Interviewer: The target is the medium/long-chain acyl-CoA thioesterase YigI from Burkholderiales.

Target sequence: MAQLPIQNPFLEWLGVTLTDWSPGYAEMRLPVTPKLENRTNRVHGGVLCTLLDSVAGYCGLYSPPGELPLRGVTLSLTTNFIDSGAGAVLIAKGRVERKGRSIYFSRAEVWLDDALLLATAVGSFKYYQAPDPQSPRS

Starting binder: GESPFSEEEFRLAIQQAFQAFFTIAQEDYGISYEELRALYEENGGKSDDMDVLESVWDEVEEYYRRRQ

The predicted pose of the binder on its target:
Amino acid sequence: MAQLPIQNPFLEWLGVTLTDWSPGYAEMRLPVTPKLENRTNRVHGGVLCTLLDSVAGYCGLYSPPGELPLRGVTLSLTTNFIDSGAGAVLIAKGRVERKGRSIYFSRAEVWLDDALLLATAVGSFKYYQAPDPQSPRS
Amino acid sequence: GESPFSEEEFRLAIQQAFQAFFTIAQEDYGISYEELRALYEENGGKSDDMDVLESVWDEVEEYYRRRQ
């Protein structure tokens, strides 16, 4: 039942927790609070996109405890907004669907109260760290 | 589950990944569009093929290393 470290200041600030993380799968939770909703108690689309990108990326970045974190970059994320509603908790689920040598493709979903599907995404990611443009020429 | 990621969705996702890659390659590695296009064609020129994407990316990284 212990929560996994998310190690992302933006997600931590939002209140996102990583509740399952295994090879090819990630699950995150975000309690719904007024700051995340519009005036009609519908979760803002930007919050849904944040969860979709995060879980679609994390599901391919699993690193066993004690090993160095993997790093990656989002190449694409295509979203569909399916529904809206009021509820208590957002549950994001991400799964690697296809994987090459250094690029993987994921599908993600965000559910309200594990009952209402709010949005989906298909994304592509690269294990990647940008080169330092100011490094001295060796 | 059952085909949540169709072959059509996969090919579209690869094409989108190629678009992002062309941007990243030029911005982060400094390769010109013309040179990048040449590498792409040399590797089969298929924007819906994951192996092509992986191979061109490897060559761009090698291009960058040679300039350092």
């Amino acid at each position: 039942m212990a929560q996994l470290p998310i190690q992302n200041p933006f997600l931590e600030w939002l209140g996102v927790t990583l509740t399952d993380w295994s090879p090819g799968y990630a699950e995150m939770r975000l309690p719904v609070t007024p700051k995340l909703e519009n005036r009609t108690n519908r979760v803002h689309g930007g919050v849904l996109c944040t969860l979709l990108d995060s879980v679609a990326g994390y599901c391919g970045l699993y690193s066993p405890p004690g090993e160095l974190p993997l790093r990656g970059v989002t190449l694409s994320l295509t979203t569909n907004f399916i529904d809206s509603g009021a509820g208590a908790v957002l549950i994001a689920k991400g799964r690697v669907e296809r994987k090459g040598r250094s690029i993987y493709f994921s599908r993600a979903e965000v559910w309200l109260d594990d009952a209402l599907l709010l949005a989906t995404a298909v994304g592509s990611f690269k294990y990647y760290q940008a080169p330092d443009p100011q490094s001295p020429r060796s | 589950g059952e085909s949540p990621f169709s072959e059509e969705e996969f090919r579209l996702a690869i094409q989108q990944a190629f678009q992002a890659f062309f941007t990243i390659a030029q911005e982060d590695y400094g390769i010109s569009y013309e040179e990048l296009r040449a590498l792409y064609e040399e590797n089969g020129g298929k924007s819906d093929d994951m192996d092509v994407l992986e191979s061109v990316w490897d060559e761009v990284e090698e291009y960058y290393r040679r300039r350092q």

Designer: Every structure and binding outcome here is computed, not measured.

Interviewer: The first mutant puts lysine in place of the binder's Glu2 and alanine in place of Arg66, neither in steady contact with the target. Upgrade or downgrade?

Designer: Neither; a predicted sideways move. The new residues also make no lasting contact, and the starting binder remains our reference.

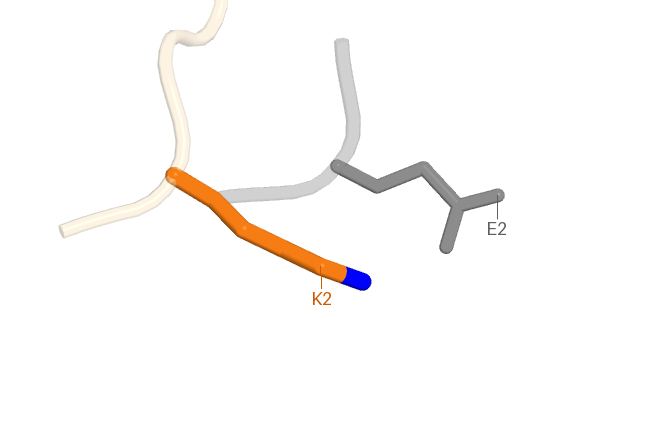
Lysine (orange) in place of Glu2 (gray), with no target residue near enough to appear in blue. The close-ups each come from a single predicted structure, whose polar contacts are dashed; the discussion ignores those that don't recur across predictions.

Interviewer: Alanine goes in place of Phe5, which touches target Glu97, Arg98, Phe105 and Val122, and leucine in place of Ala17, which touches target Leu75. Tighter, looser or the same?

Designer: Much looser in the prediction, with no reliable placement. Losing the ring, crowding position 17, or both could explain it.

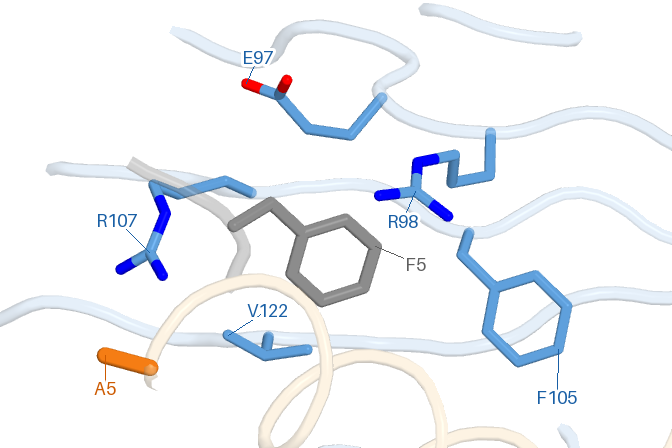
Alanine in place of Phe5, overlaid on the reference pose beside target Glu97, Arg98, Phe105 and Val122.

Interviewer: Is binding impaired by glycine in place of Ala20, which meets target Leu75, plus methionine in place of the noncontacting Gln26?

Designer: Yes, predicted binding suffers badly, and the pose is uncertain. Glycine may loosen the helix, but neither substitution is isolated.

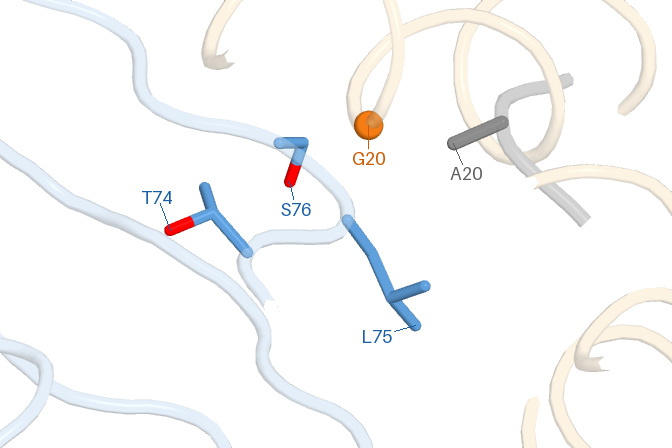
Glycine in place of Ala20, near target Thr74, Leu75 and Ser76.

Interviewer: With leucine in place of that same Ala20, and valine in place of Pro4, which grazes target Glu97 and Arg107, does the binder hold on as well?

Designer: No, it is predicted to hold far less well, with no clear pose. Leucine may be too bulky beside target Leu75.

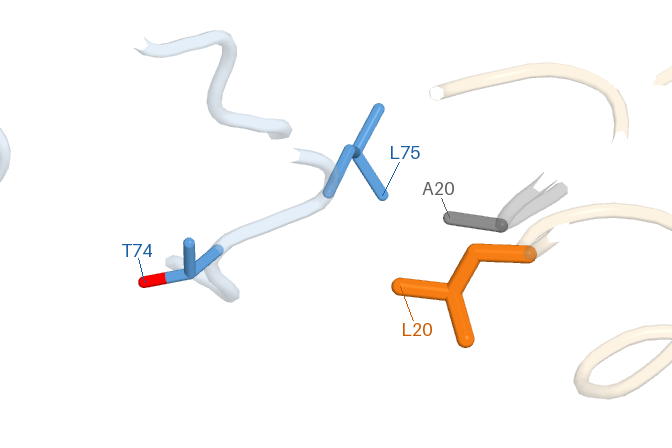
Leucine in place of Ala20, near target Thr74 and Leu75.

Interviewer: Take phenylalanine in place of Leu53, which rests against target Ile103, and leucine in place of the noncontacting Gln68. Upgrade or downgrade?

Designer: A large predicted downgrade, without a dependable pose. Perhaps the ring does not fit against target Ile103.

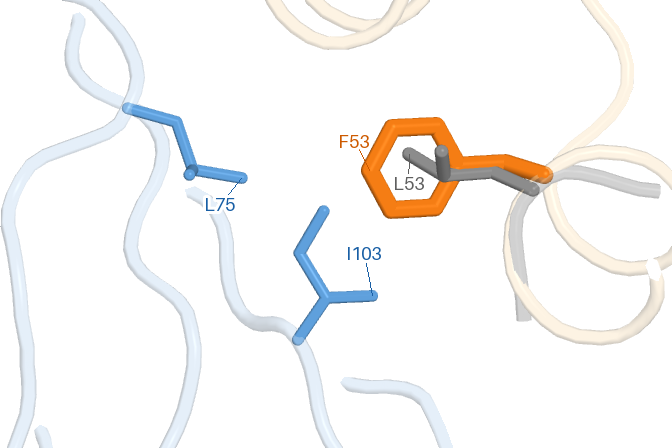
Phenylalanine in place of Leu53, near target Leu75 and Ile103.

Interviewer: Now alanine goes in place of Ile14, glutamate in place of Asp28, leucine in place of Tyr29 and phenylalanine in place of the noncontacting Ile31. Ile14 touches target Phe105, while Asp28 and Tyr29 meet target Tyr128 and Pro131. Your verdict?

Designer: Much looser, as modelled, with no settled placement. Disturbing Asp28's hydrogen bond to target Tyr128 could contribute, as could lost packing.

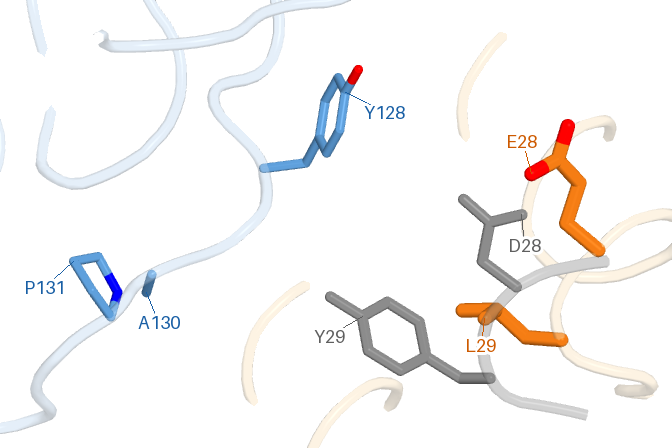
Glutamate and leucine in place of Asp28 and Tyr29, near target Tyr128 and Pro131.

Interviewer: Consider lysine in place of Glu2, glycine in place of Ala20, leucine in place of Phe21 and phenylalanine in place of Met50. Glu2 and Phe21 lack steady contacts, Ala20 touches target Leu75, and Met50 touches target Gly100 and Phe105. Is binding impaired?

Designer: No, predicted binding improves greatly, and all four substitutions enter the new reference. Phe50 covers target Lys99, Gly100, Ile103 and Phe105, while Leu21 reaches target Leu75, Ile103 and Lys126. Gly20 only skims target Leu75, and binder Trp57 leaves it. Broader hydrophobic packing probably explains the gain. Gly20 also appeared in a losing mutant, so the accompanying substitutions matter.

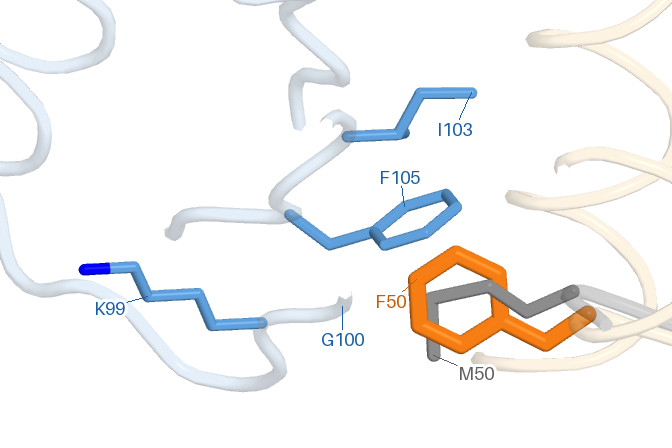
Phenylalanine in place of Met50, near target Lys99, Gly100, Ile103 and Phe105.

Interviewer: Tyrosine goes in place of Phe5, which lies across the target's strands, and leucine in place of Tyr64, which touches target Pro131. Does it hold as well?

Designer: No, the computed hold is far weaker. Tyr5 hydrogen-bonds to the backbone of target Ser106 but loses target Arg98, and Leu64 makes no steady contact. Those losses may outweigh the new bond.

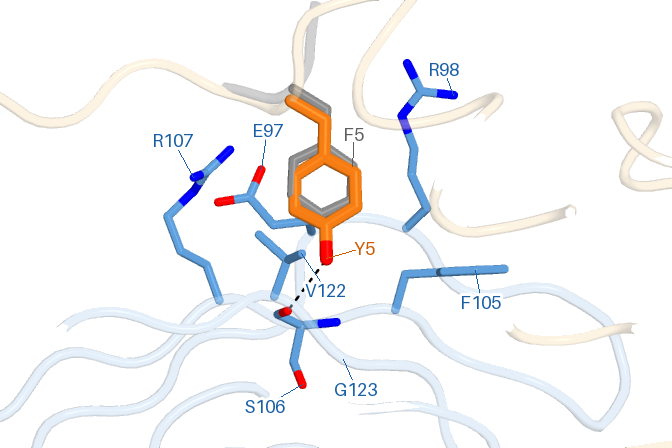
Tyrosine in place of Phe5, near target Glu97, Arg98, Phe105 and Ser106.

Interviewer: Next is tyrosine in place of Phe50, on the patch around target Gly100, and arginine in place of Glu54, which hydrogen-bonds to the backbone of target Arg101, Ser102 and Ile103. Upgrade or downgrade?

Designer: A steep predicted downgrade, leaving the pose unresolved. Arginine cannot accept those hydrogen bonds and may repel target Arg101, though tyrosine could also contribute.

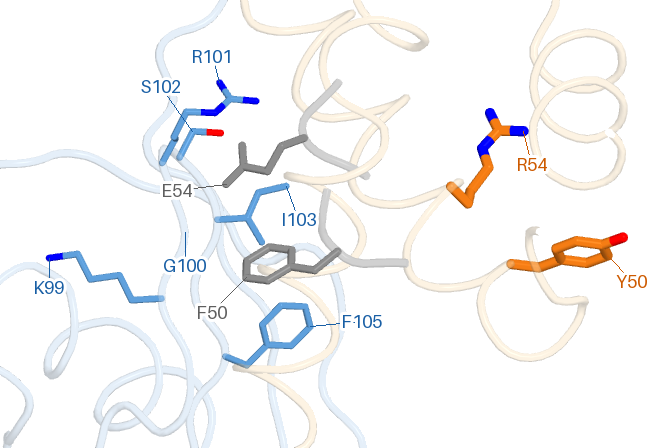
Arginine and tyrosine in place of Glu54 and Phe50, overlaid on the reference pose beside target Lys99 through Ile103.

Interviewer: What about glycine in place of Pro4, which brushes target Glu97 and Arg107, and leucine in place of Ala13, which touches target Phe105? Tighter, looser or the same?

Designer: Tighter by prediction, and this becomes the reference. Gly4's backbone hydrogen-bonds to target Glu97 and Arg107, and Leu13 spans target Phe105 and Val122, although binder Ile14 and Ala17 ease off that ring. A more flexible loop and fuller packing may both help.

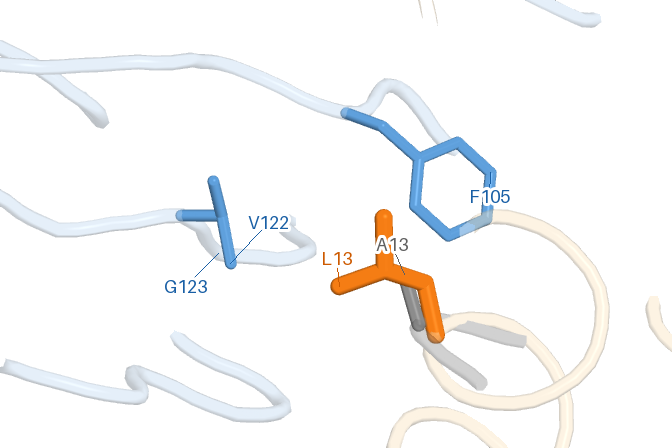
Leucine in place of Ala13, near target Phe105, Val122 and Gly123.

Interviewer: Does asparagine in place of that hydrogen-bonding Gly4, with leucine in place of Ala17 against target Leu75, impair binding?

Designer: Yes, severely, in a prediction that yields no trustworthy pose. Both mutants carrying Leu17 fare badly, suggesting limited room, though neither isolates it.

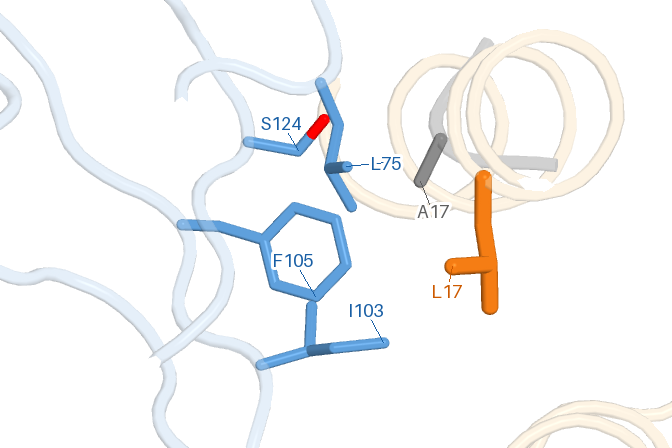
Leucine in place of Ala17, overlaid on the reference pose beside target Leu75, Ile103 and Phe105.

Interviewer: Take glutamate in place of Phe10, alanine in place of both Ile14 and Gly20, and threonine in place of the noncontacting Ser32. Phe10 lies against target Arg98 and Phe105; Ile14 and Gly20 graze target Phe105 and Leu75, respectively. Does it hold as well?

Designer: No, it is expected to hold less well. Glu10 forms a salt bridge with target Arg98 and Ala20 meets target Leu75, but binder Glu9 loses its bridge to target Arg107. The new charge pairing may only partly replace the ring.

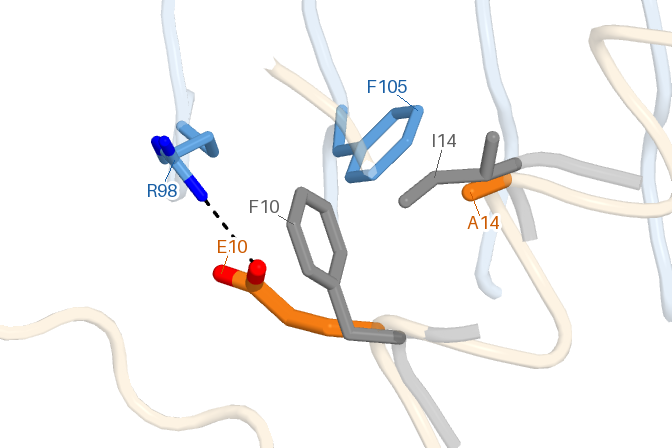
Glutamate and alanine in place of Phe10 and Ile14, near target Arg98 and Phe105.

Interviewer: And arginine in place of that same Phe10, with isoleucine in place of Tyr64, which touches target Pro131 and now hydrogen-bonds to target Ser135? Upgrade or downgrade?

Designer: A large computed downgrade. Neither new residue keeps a steady contact. Arginine probably sits poorly beside target Arg98, and isoleucine lacks tyrosine's reach and hydroxyl.

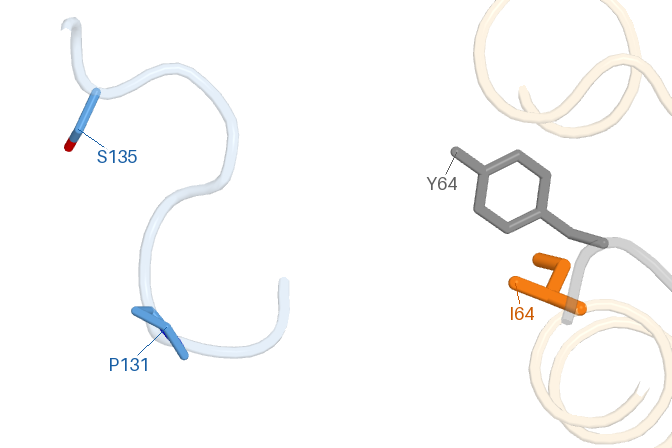
Isoleucine in place of Tyr64, near target Pro131 and Ser135.

Interviewer: Methionine goes in place of Phe10, against target Arg98 and Phe105, and isoleucine in place of Glu27, which skims target Arg137. Your verdict?

Designer: Far looser, as predicted, with no convincing placement. Position 10 may need a flat ring beyond mere hydrophobicity, although Ile27 could share the blame.

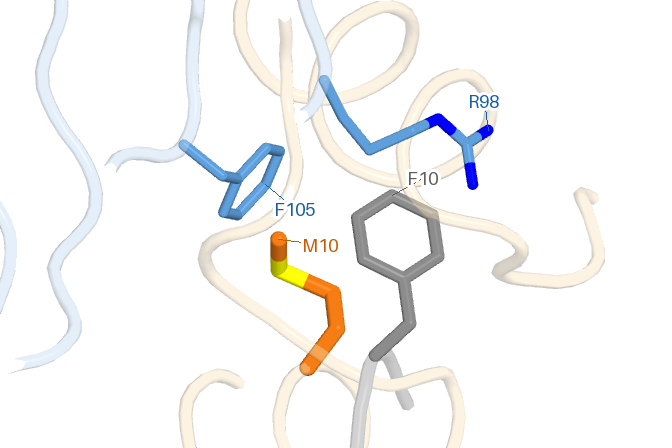
Methionine in place of Phe10, overlaid on the reference pose beside target Arg98 and Phe105.

Interviewer: Tyrosine goes in place of Gln16, lightly touching target Leu75, Ser76 and Thr78, and glutamine in place of Glu54, which grips the target loop and forms a salt bridge with its Arg101. Is binding impaired?

Designer: Yes, modelled binding drops sharply, and the pose is unreliable. Glutamine keeps the size but loses the charge, suggesting the carboxylate matters, though Tyr16 might also clash.

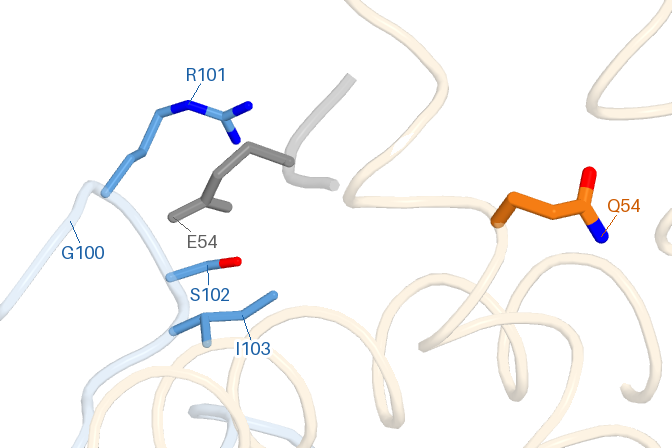
Glutamine in place of Glu54, overlaid on the reference pose beside target Gly100 through Ile103.

Interviewer: Consider arginine in place of each of Glu9, Phe10 and Glu27, and phenylalanine in place of Leu13. Glu9 pairs with target Arg107, Phe10 and Leu13 share target Phe105, and Glu27 grazes target Arg137. Does it hold as well?

Designer: No, the predicted hold is much poorer, with no definite pose. Added positive charge facing the target's arginines is a plausible cause.

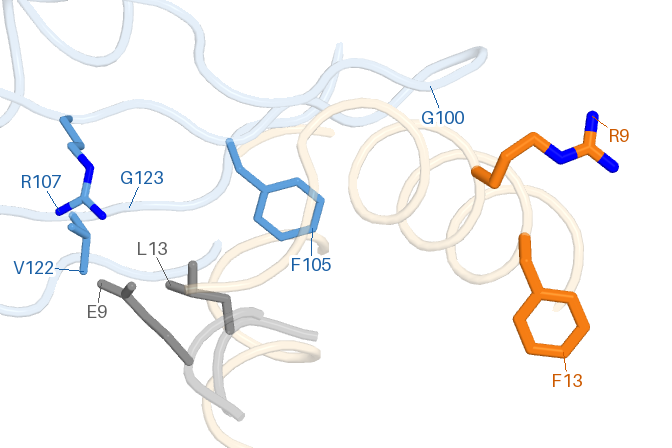
Phenylalanine and arginine in place of Leu13 and Glu9, overlaid on the reference pose beside target Phe105, Arg107 and Val122.

Interviewer: Leucine goes in place of Gly4, bonded to target Glu97 and Arg107, and methionine in place of Phe50, which covers target Lys99, Gly100, Ile103 and Phe105. Upgrade or downgrade?

Designer: A predicted downgrade. Leu4 merely brushes target Glu97, and Met50 keeps only target Phe105. Lost hydrogen bonds and narrower packing may both count.

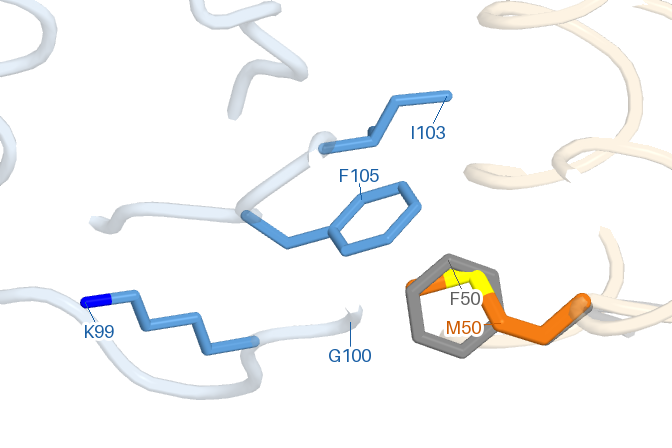
Methionine in place of Phe50, near target Lys99, Gly100, Ile103 and Phe105.

Interviewer: Which design comes out best?

Designer: The reference carrying Lys2, Gly4, Leu13, Gly20, Leu21 and Phe50, predicted to bind far better than the start, with a confidently modelled interface.

Final binder: GKSGFSEEEFRLLIQQAFQGLFTIAQEDYGISYEELRALYEENGGKSDDFDVLESVWDEVEEYYRRRQ

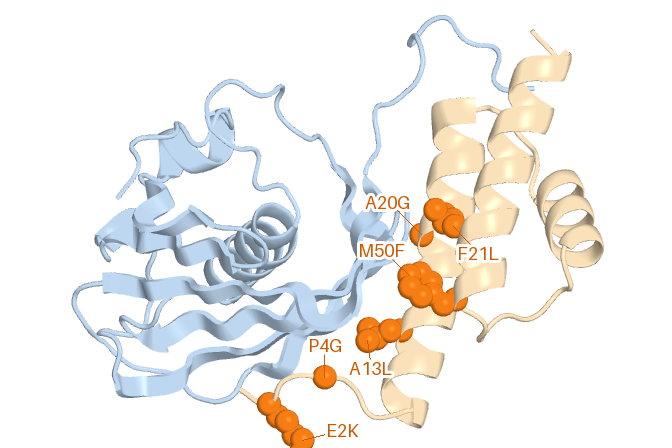
The final complex, with the target pale blue, the binder pale orange and side chains that differ from the start as orange spheres.

Interviewer: What does this target want from a binder?

Designer: The predictions favor hydrophobic cover over target Leu75, Ile103, Phe105 and Val122, supplied by the binder's aromatic Phe5, Phe10 and Phe50 and its leucines at 13, 21 and 53. They favor acids facing arginines: binder Glu54 and Asp58 at target Arg101, with Glu54 also bonding to the backbone there, and Glu9 at target Arg107. Binder Asp28, Tyr29, Trp57 and Tyr64 hold the region around target Tyr128 and Pro131, and glycine suits position 4.

They disfavor bulk at binder positions 17 and 20, removing interface rings, neutralizing Glu54, and adding positive charge near the target's arginines. Since the substitutions come in groups, each preference remains an inference.